The target is the putative eukaryotic initiation factor 4E of Entamoeba: MSDLHHLSSPWIFWFESGKDSDRSTSITSFGEQIQAICTIENFWGFYEDFPNITSVLKGSDSHFFRDKIRPTQGDDENKNGGRVVFSFDLKTQEQTEHVEQIWCKLLCYCIGEIFNQHEDVNGVSFSMRSQAKITIWLKHNDENNVKTFVDDLRNDFAITNKCKFFDHQKQLAMPIEF

The starting design is a 66-residue minibinder: MRKREASELFIRLSKMDPEEAEKLVEEYEDNPGVSRLVKYVKSALKDGEWDEFREMANRALRRRGR

Co-folded model of the target and the binder:
Amino acid sequence: MSDLHHLSSPWIFWFESGKDSDRSTSITSFGEQIQAICTIENFWGFYEDFPNITSVLKGSDSHFFRDKIRPTQGDDENKNGGRVVFSFDLKTQEQTEHVEQIWCKLLCYCIGEIFNQHEDVNGVSFSMRSQAKITIWLKHNDENNVKTFVDDLRNDFAITNKCKFFDHQKQLAMPIEF
Amino acid sequence: MRKREASELFIRLSKMDPEEAEKLVEEYEDNPGVSRLVKYVKSALKDGEWDEFREMANRALRRRGR
């Protein structure tokens, strides 16, 4: 019991409130590190105390990223990849609980490195907007590999929503819809 | 110590078959310190995804899968 269960690599929780005053004073445009997660004990101790992800401030972003990767498009690990974005309505309690379960399972997939393409996953984000947005940040942007990743994700998480892929090297192009 | 209840439950669950896991999580239904873990486990059991949960948990705990 004295031994902790270390993750294969560390992860970091980040939070960005999205308030205008915070943006005007920020040295970073992507939020603050709020917790480093190095062990299973760290993860569950932090996550069970964290507010329900759907209760966080509207306009905010929450990120769970591998250590040393910043949750921004301009980071060296992100700039040649892209983002897979799913959108969910939060109009009913059932919809809200569904999204919370997806988020929990997604975090567990990160720490368990269970994605078939786990080395390509840099981090995940939860964005509170008019819809909840769940973003998976991928290191690479090959469309066939992205499609395979999305298909695997839909099967594992029982998600039927269409999603958009934003290629970080093609910012003026329309996102690819899957 | 105080923040170990959920990780200890996670570790115990990683070693259980579905029937054992169902009985264990019933003991924790009203425990706020493990509520998210319990919800995930109940969903996995209901949807027939227990093998997937165990694989994830054992990889996170750095065990060989079984």

The site is mostly helical. Target Ile40, Trp44, Cys108, Ile111 and Ile114 offer nonpolar surface, while Glu48, Lys105 and Glu113 supply charge. Binder helix 1 lies against Ile40 and Trp44, helix 3 runs from Glu48 to Cys108, and helix 4 covers Ile111 and Ile114.

Every structure and effect reported here is computed, not measured. Each mutant is made from, and compared with, the template, meaning the best design so far.

## Mutant 1

Looking at S7F/R36T, the predicted binding verdict is strongly unfavorable. In the template, Ser7 fits against target Ile40, Glu41 and Trp44, while Arg36 hydrogen-bonds to target Asn52 and the backbone of Tyr47 and Phe50. The mutant cannot be placed reliably. Phenylalanine may be too bulky, threonine too short, or both.

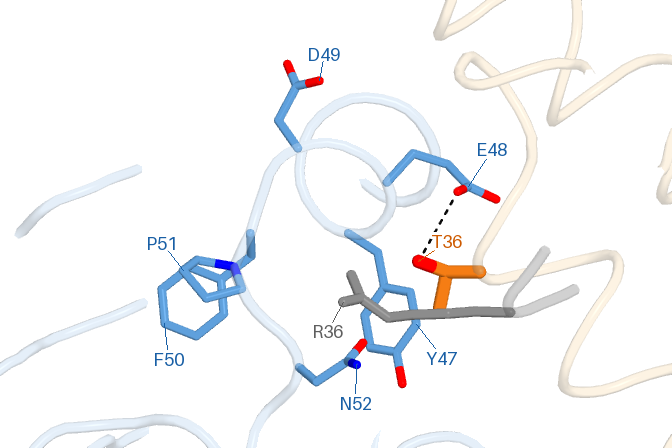
R36T near Tyr47, Glu48, Phe50 and Asn52, with the old side chain gray, the new one orange and target residues blue. In every panel, a dashed line is a polar contact in that particular model; some don't hold up in repeat predictions, and the text doesn't count them.

## Mutant 2

The computed binding outlook for F10I/Y40W/R59N is very negative. Three binder contacts change together: Phe10 on target Ile40 and Trp44, Tyr40 on Cys104, Lys105 and Cys108, and Arg59 on Glu113 and Ile114. No trustworthy complex emerges, and the blame cannot be divided.

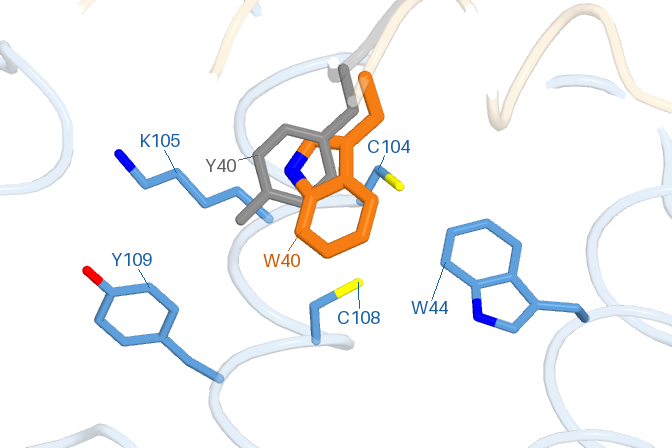
Y40W beside target Cys104, Lys105 and Cys108.

## Mutant 3

For L61P/R62L, predicted binding deteriorates sharply. Template Leu61 rests on target His5 and Ile40, and Arg62 on Ser8. The new contacts are uncertain, but proline lacks a backbone amide hydrogen and may distort the end of helix 4.

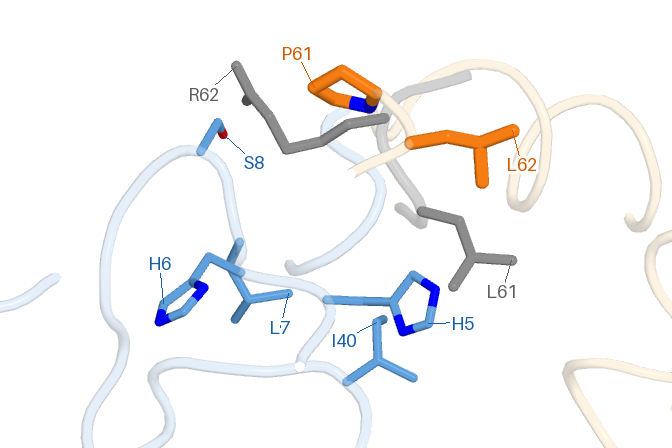
L61P/R62L laid onto the template's pose, near target His5, Ser8 and Ile40.

## Mutant 4

With S7H/Y40F/A60N, the modelled verdict is heavily unfavorable. The binder finds no dependable position. Its Tyr40 loses only a hydroxyl, whereas Ser7, against target Trp44, and Ala60, against Ile111, both grow. Crowding is plausible, although no mutation is tested alone.

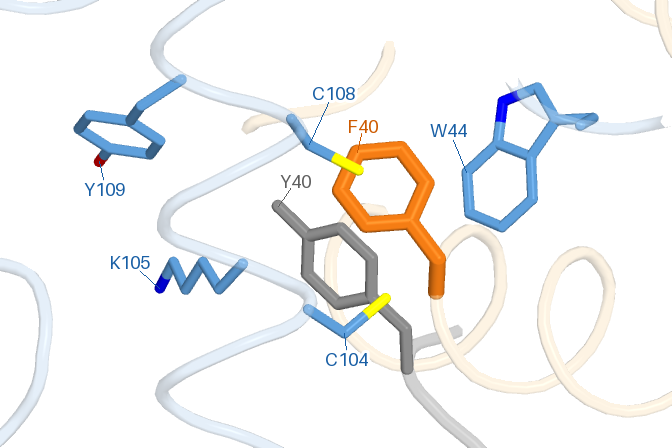
Y40F beside target Cys104, Lys105 and Cys108.

## Mutant 5

E8Y/F10I has a very negative predicted outlook. Binder Glu8 has no steady partner, so suspicion falls on Phe10. Branched isoleucine may be a poor substitute for a flat ring against target Ile40 and Trp44, though the mutant's placement is too doubtful to confirm this.

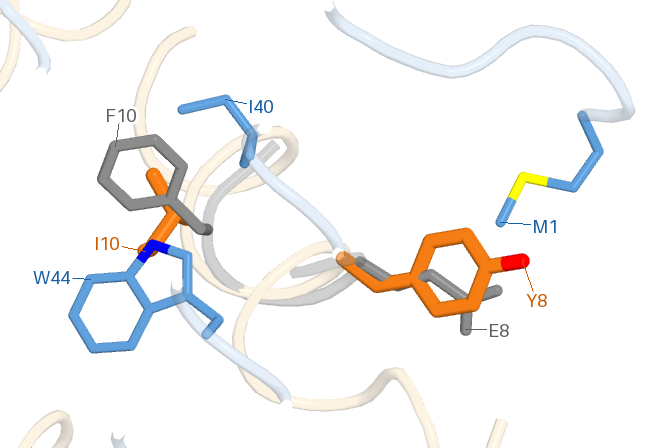
E8Y/F10I laid onto the template's pose, with target Met1, Ile40 and Trp44.

## Mutant 6

For R4H/S35A/S43Q, binding is expected to deteriorate. Binder His4 now packs against target Glu41, Gln43 meets Gln101 more fully than serine does, and Ala35 keeps the backbone hydrogen bond to Glu48. These contacts do not explain the loss.

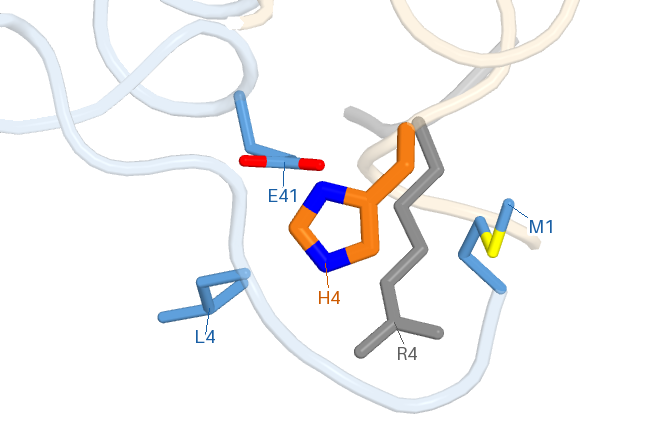
R4H with target Met1, Leu4 and Glu41.

## Mutant 7

Looking at P18A/R36K, the predicted verdict is favorable. Binder Lys36 keeps arginine's hydrogen bonds to the backbone of target Tyr47 and Phe50, adds one to that of Glu48, and gives up Asn52. Binder Glu52 also stops packing against target Tyr109. Lysine's compact ammonium group may suit the cluster of carbonyls, though Ala18, off the interface, could contribute. Both mutations enter the template.

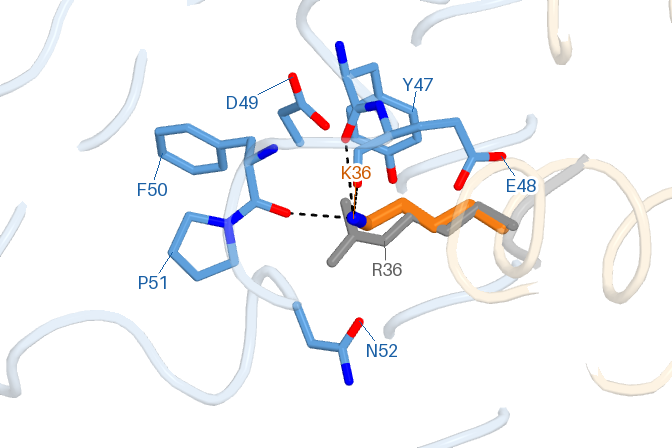
R36K among target Tyr47, Glu48, Phe50 and Asn52.

## Mutant 8

The modelled outlook for R4A/A60P is strongly negative. Template Arg4 only grazes the target, while Ala60 sits against target Ile111. No reliable arrangement results, perhaps because proline disrupts helix 4 where it meets the site.

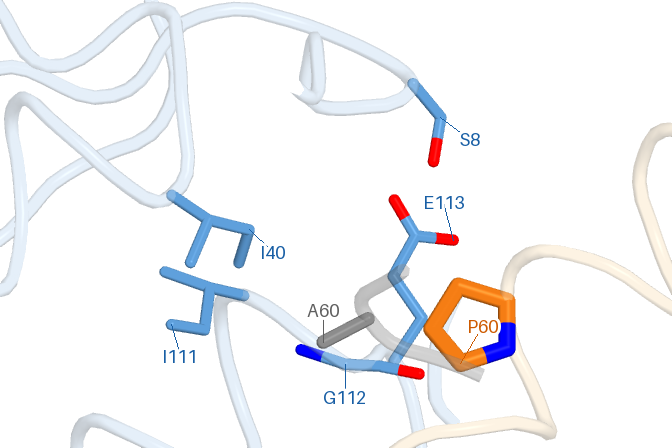
A60P laid onto the template's pose, near target Ile40 and Ile111.

## Mutant 9

For F10L/M56E/R59M, computed binding falls steeply. The binder loses its ring against target Trp44, puts a charge where Met56 covers Cys108, and removes the donor to the Glu113 backbone. Any of these could explain why the complex is left poorly defined.

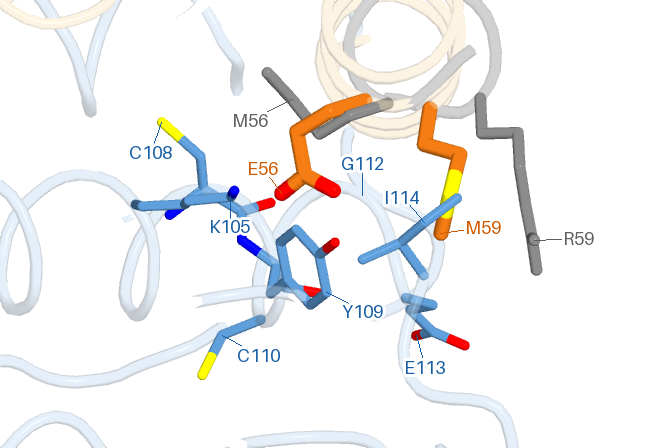
M56E/R59M laid onto the template's pose, near target Cys108, Glu113 and Ile114.

## Mutant 10

With E49K/R63Q, the predicted verdict is neutral, and the template stays. Binder Glu49 forms a salt bridge with target Lys105. Lys49 instead faces that like charge, but hydrogen-bonds to the backbone of target Asn155 and Asp156, which may compensate. Binder position 63 loses only glancing contacts.

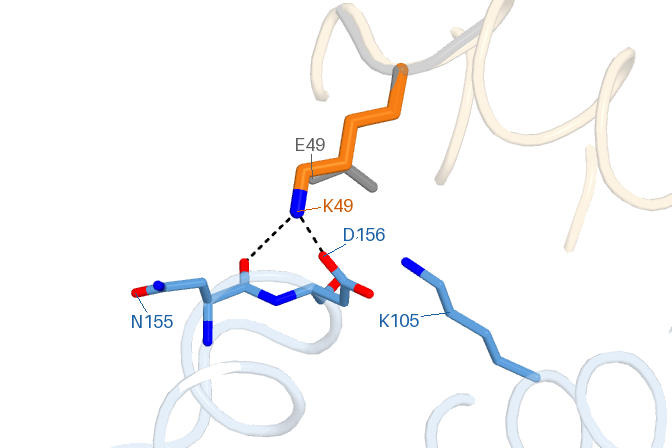
E49K with target Lys105, Asn155 and Asp156.

## Mutant 11

I11S/K36E/L37I has a very negative computed outlook. Template Ile11 leans on target His5, and Leu37 on Trp44. The mutant's contacts are unresolved, but Glu36 is a natural suspect: a carboxylate cannot donate hydrogen bonds to carbonyls and may repel target Glu48.

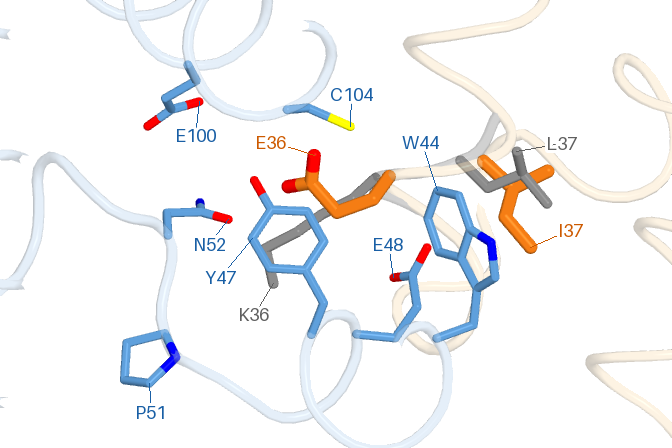
K36E/L37I laid onto the template's pose, near target Trp44, Tyr47 and Glu48.

## Mutant 12

For I11E/G33Y/V34A, predicted binding improves, and all three mutations join the template. Binder Glu11 only skims target His5, where isoleucine packs, and positions 33 and 34 brush target Glu48 both before and after. The contacts leave the gain unexplained, and no single mutation can claim it.

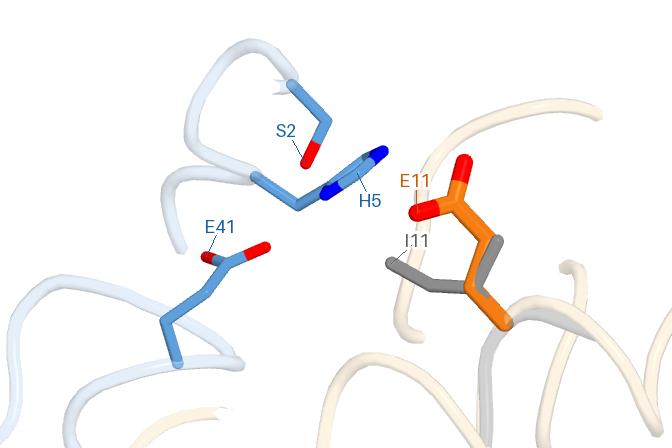
I11E with target Ser2, His5 and Glu41.

## Mutant 13

Looking at S43G/R59N/A60F, the modelled verdict is strongly unfavorable. Binder Asn59 loses arginine's hydrogen bond to the target Glu113 backbone and most contact with Ile114. Phe60 reaches Cys108 and Gly112 as well as Ile40 and Ile111, but binder Tyr40 comes off target Cys108, and Leu61 off Ile40. The large ring may displace its neighbors, and Gly43 may loosen helix 3.

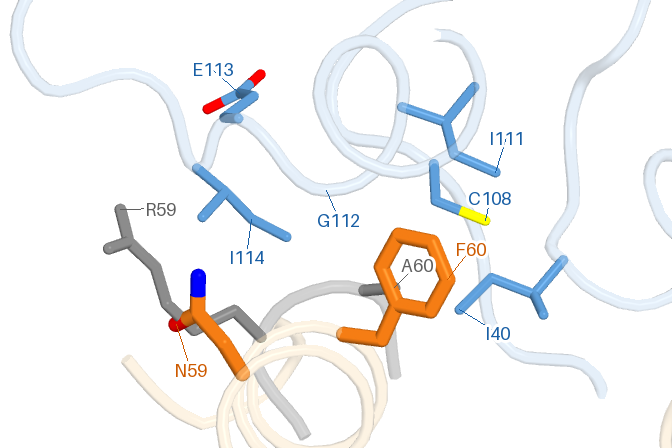
R59N/A60F with target Ile40, Cys108, Ile111, Glu113 and Ile114.

## Mutant 14

The predicted outlook for M1L/A34K is very negative. Neither new residue holds a target contact. However, binder Ser35 trades its backbone hydrogen bond to target Glu48 for a side-chain one, and Lys36 stops packing there. Lys34 may disturb the entry into helix 3, though its effect is not isolated.

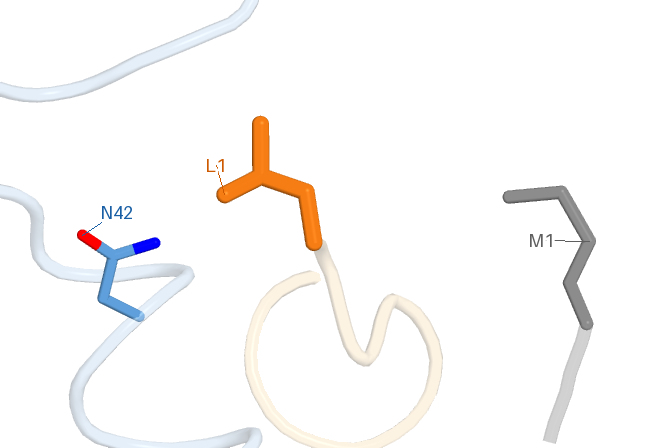
M1L with target Asn42, the old binder laid onto the new pose.

## Mutant 15

For R4Y/W50M/R62G, binding is expected to persist about unchanged, and the template is kept. Binder Tyr4 retains target Glu41 and adds Met1, Gly62 gives up the template's salt bridge to Glu113, and position 50 stays out of contact. Either these peripheral contacts matter little, or their effects cancel.

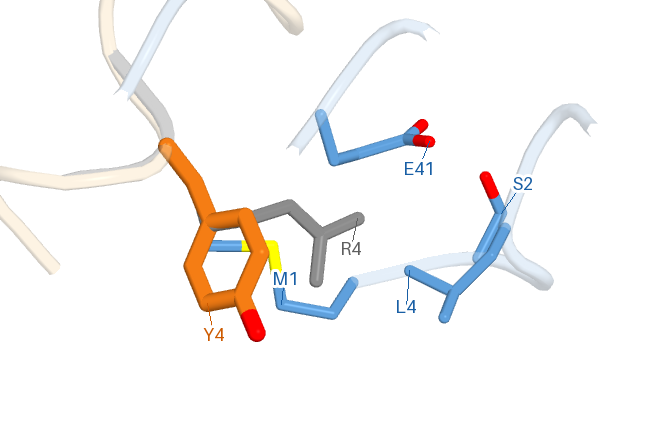
R4Y with target Met1, Ser2, Leu4 and Glu41.

## Mutant 16

With E11K/L37Q/E49L, the computed verdict is heavily unfavorable. The binder reverses a charge near target His5, offers Trp44 a polar amide in place of leucine, and can no longer bridge to Lys105. No convincing complex appears. Since mutant 10 tolerates losing that bridge, Gln37 is a reasonable, unproven suspect.

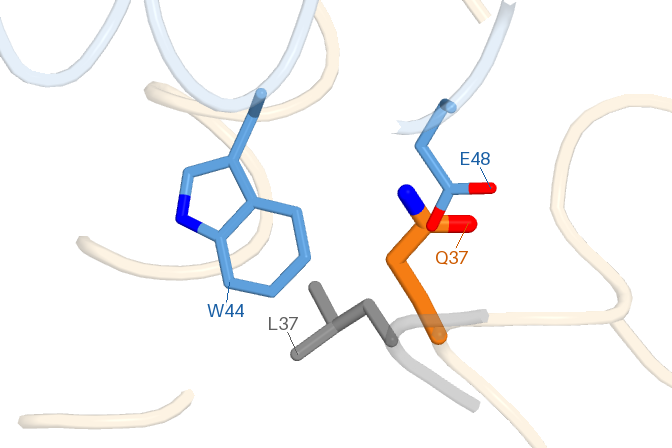
L37Q laid onto the template's pose, with target Trp44 and Glu48.

## Mutant 17

E8R/M16S/W50M has a neutral predicted outlook and is not carried forward. None of these positions steadily touches the target, before or after. A new hydrogen bond from binder Arg63 to the target Leu4 backbone brings no evident benefit.

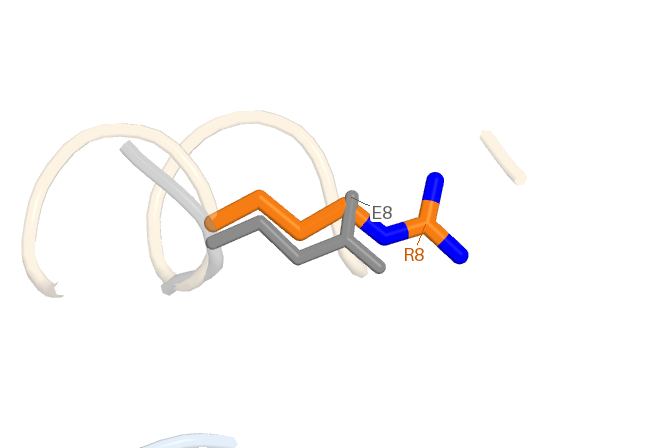
E8R, with no target residue close enough to draw.

## Mutant 18

For K15E/E22R, modelled binding stays about the same, and the template stands. Both binder positions lack steady target contacts with either charge, which probably explains why the reversals are tolerated.

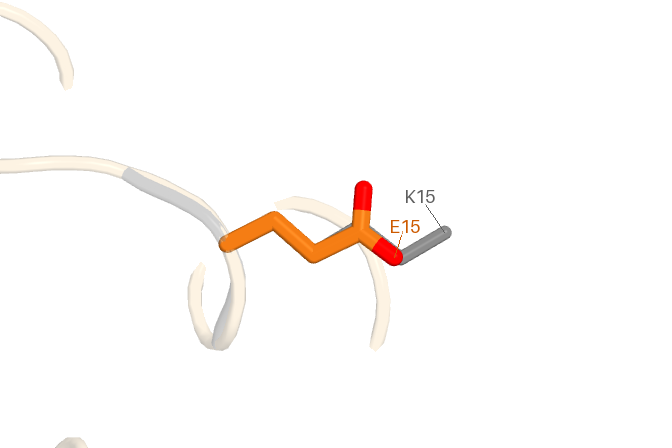
K15E, with no target residue near enough to show.

## The final template

The best design carries I11E/P18A/G33Y/V34A/R36K, from mutants 7 and 12, and is predicted to bind better than the start, with a confidently modelled interface: MRKREASELFERLSKMDAEEAEKLVEEYEDNPYASKLVKYVKSALKDGEWDEFREMANRALRRRGR

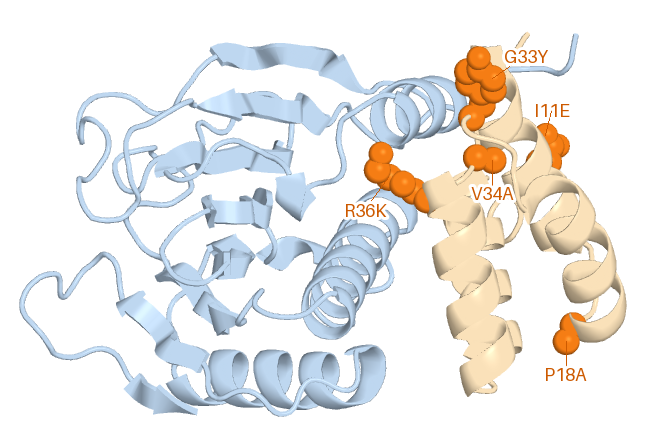
The final complex, with the target pale blue, the binder pale orange and side chains that differ from the start as orange spheres.

## What the target wants

Because every mutant combines mutations, preferences at single positions are inferences. Around target Ile40 and Trp44, the predictions favor small binder residues at 6 and 7, aromatic Phe10 and nonpolar Leu37. At the start of helix 3, the binder backbone from 35 to 37 hydrogen-bonds to target Glu48, and a long, positive donor at 36, lysine in the best design, meets the target's carbonyls.

Across target Cys108, Ile111 and Ile114, the predictions favor binder Tyr40, Met56 and a small Ala60, with Arg59 reaching the Glu113 backbone and Leu61 covering His5 and Ile40. The salt bridges from binder positions 49 and 62 appear replaceable.

The predictions disfavor designs with bulk at 7 or 60, aliphatic residues at 10, short or acidic residues at 36, polar replacements at 37 or 56, lysine at 34, or proline in helix 4. They favor preserving the central fit over simply adding contacts.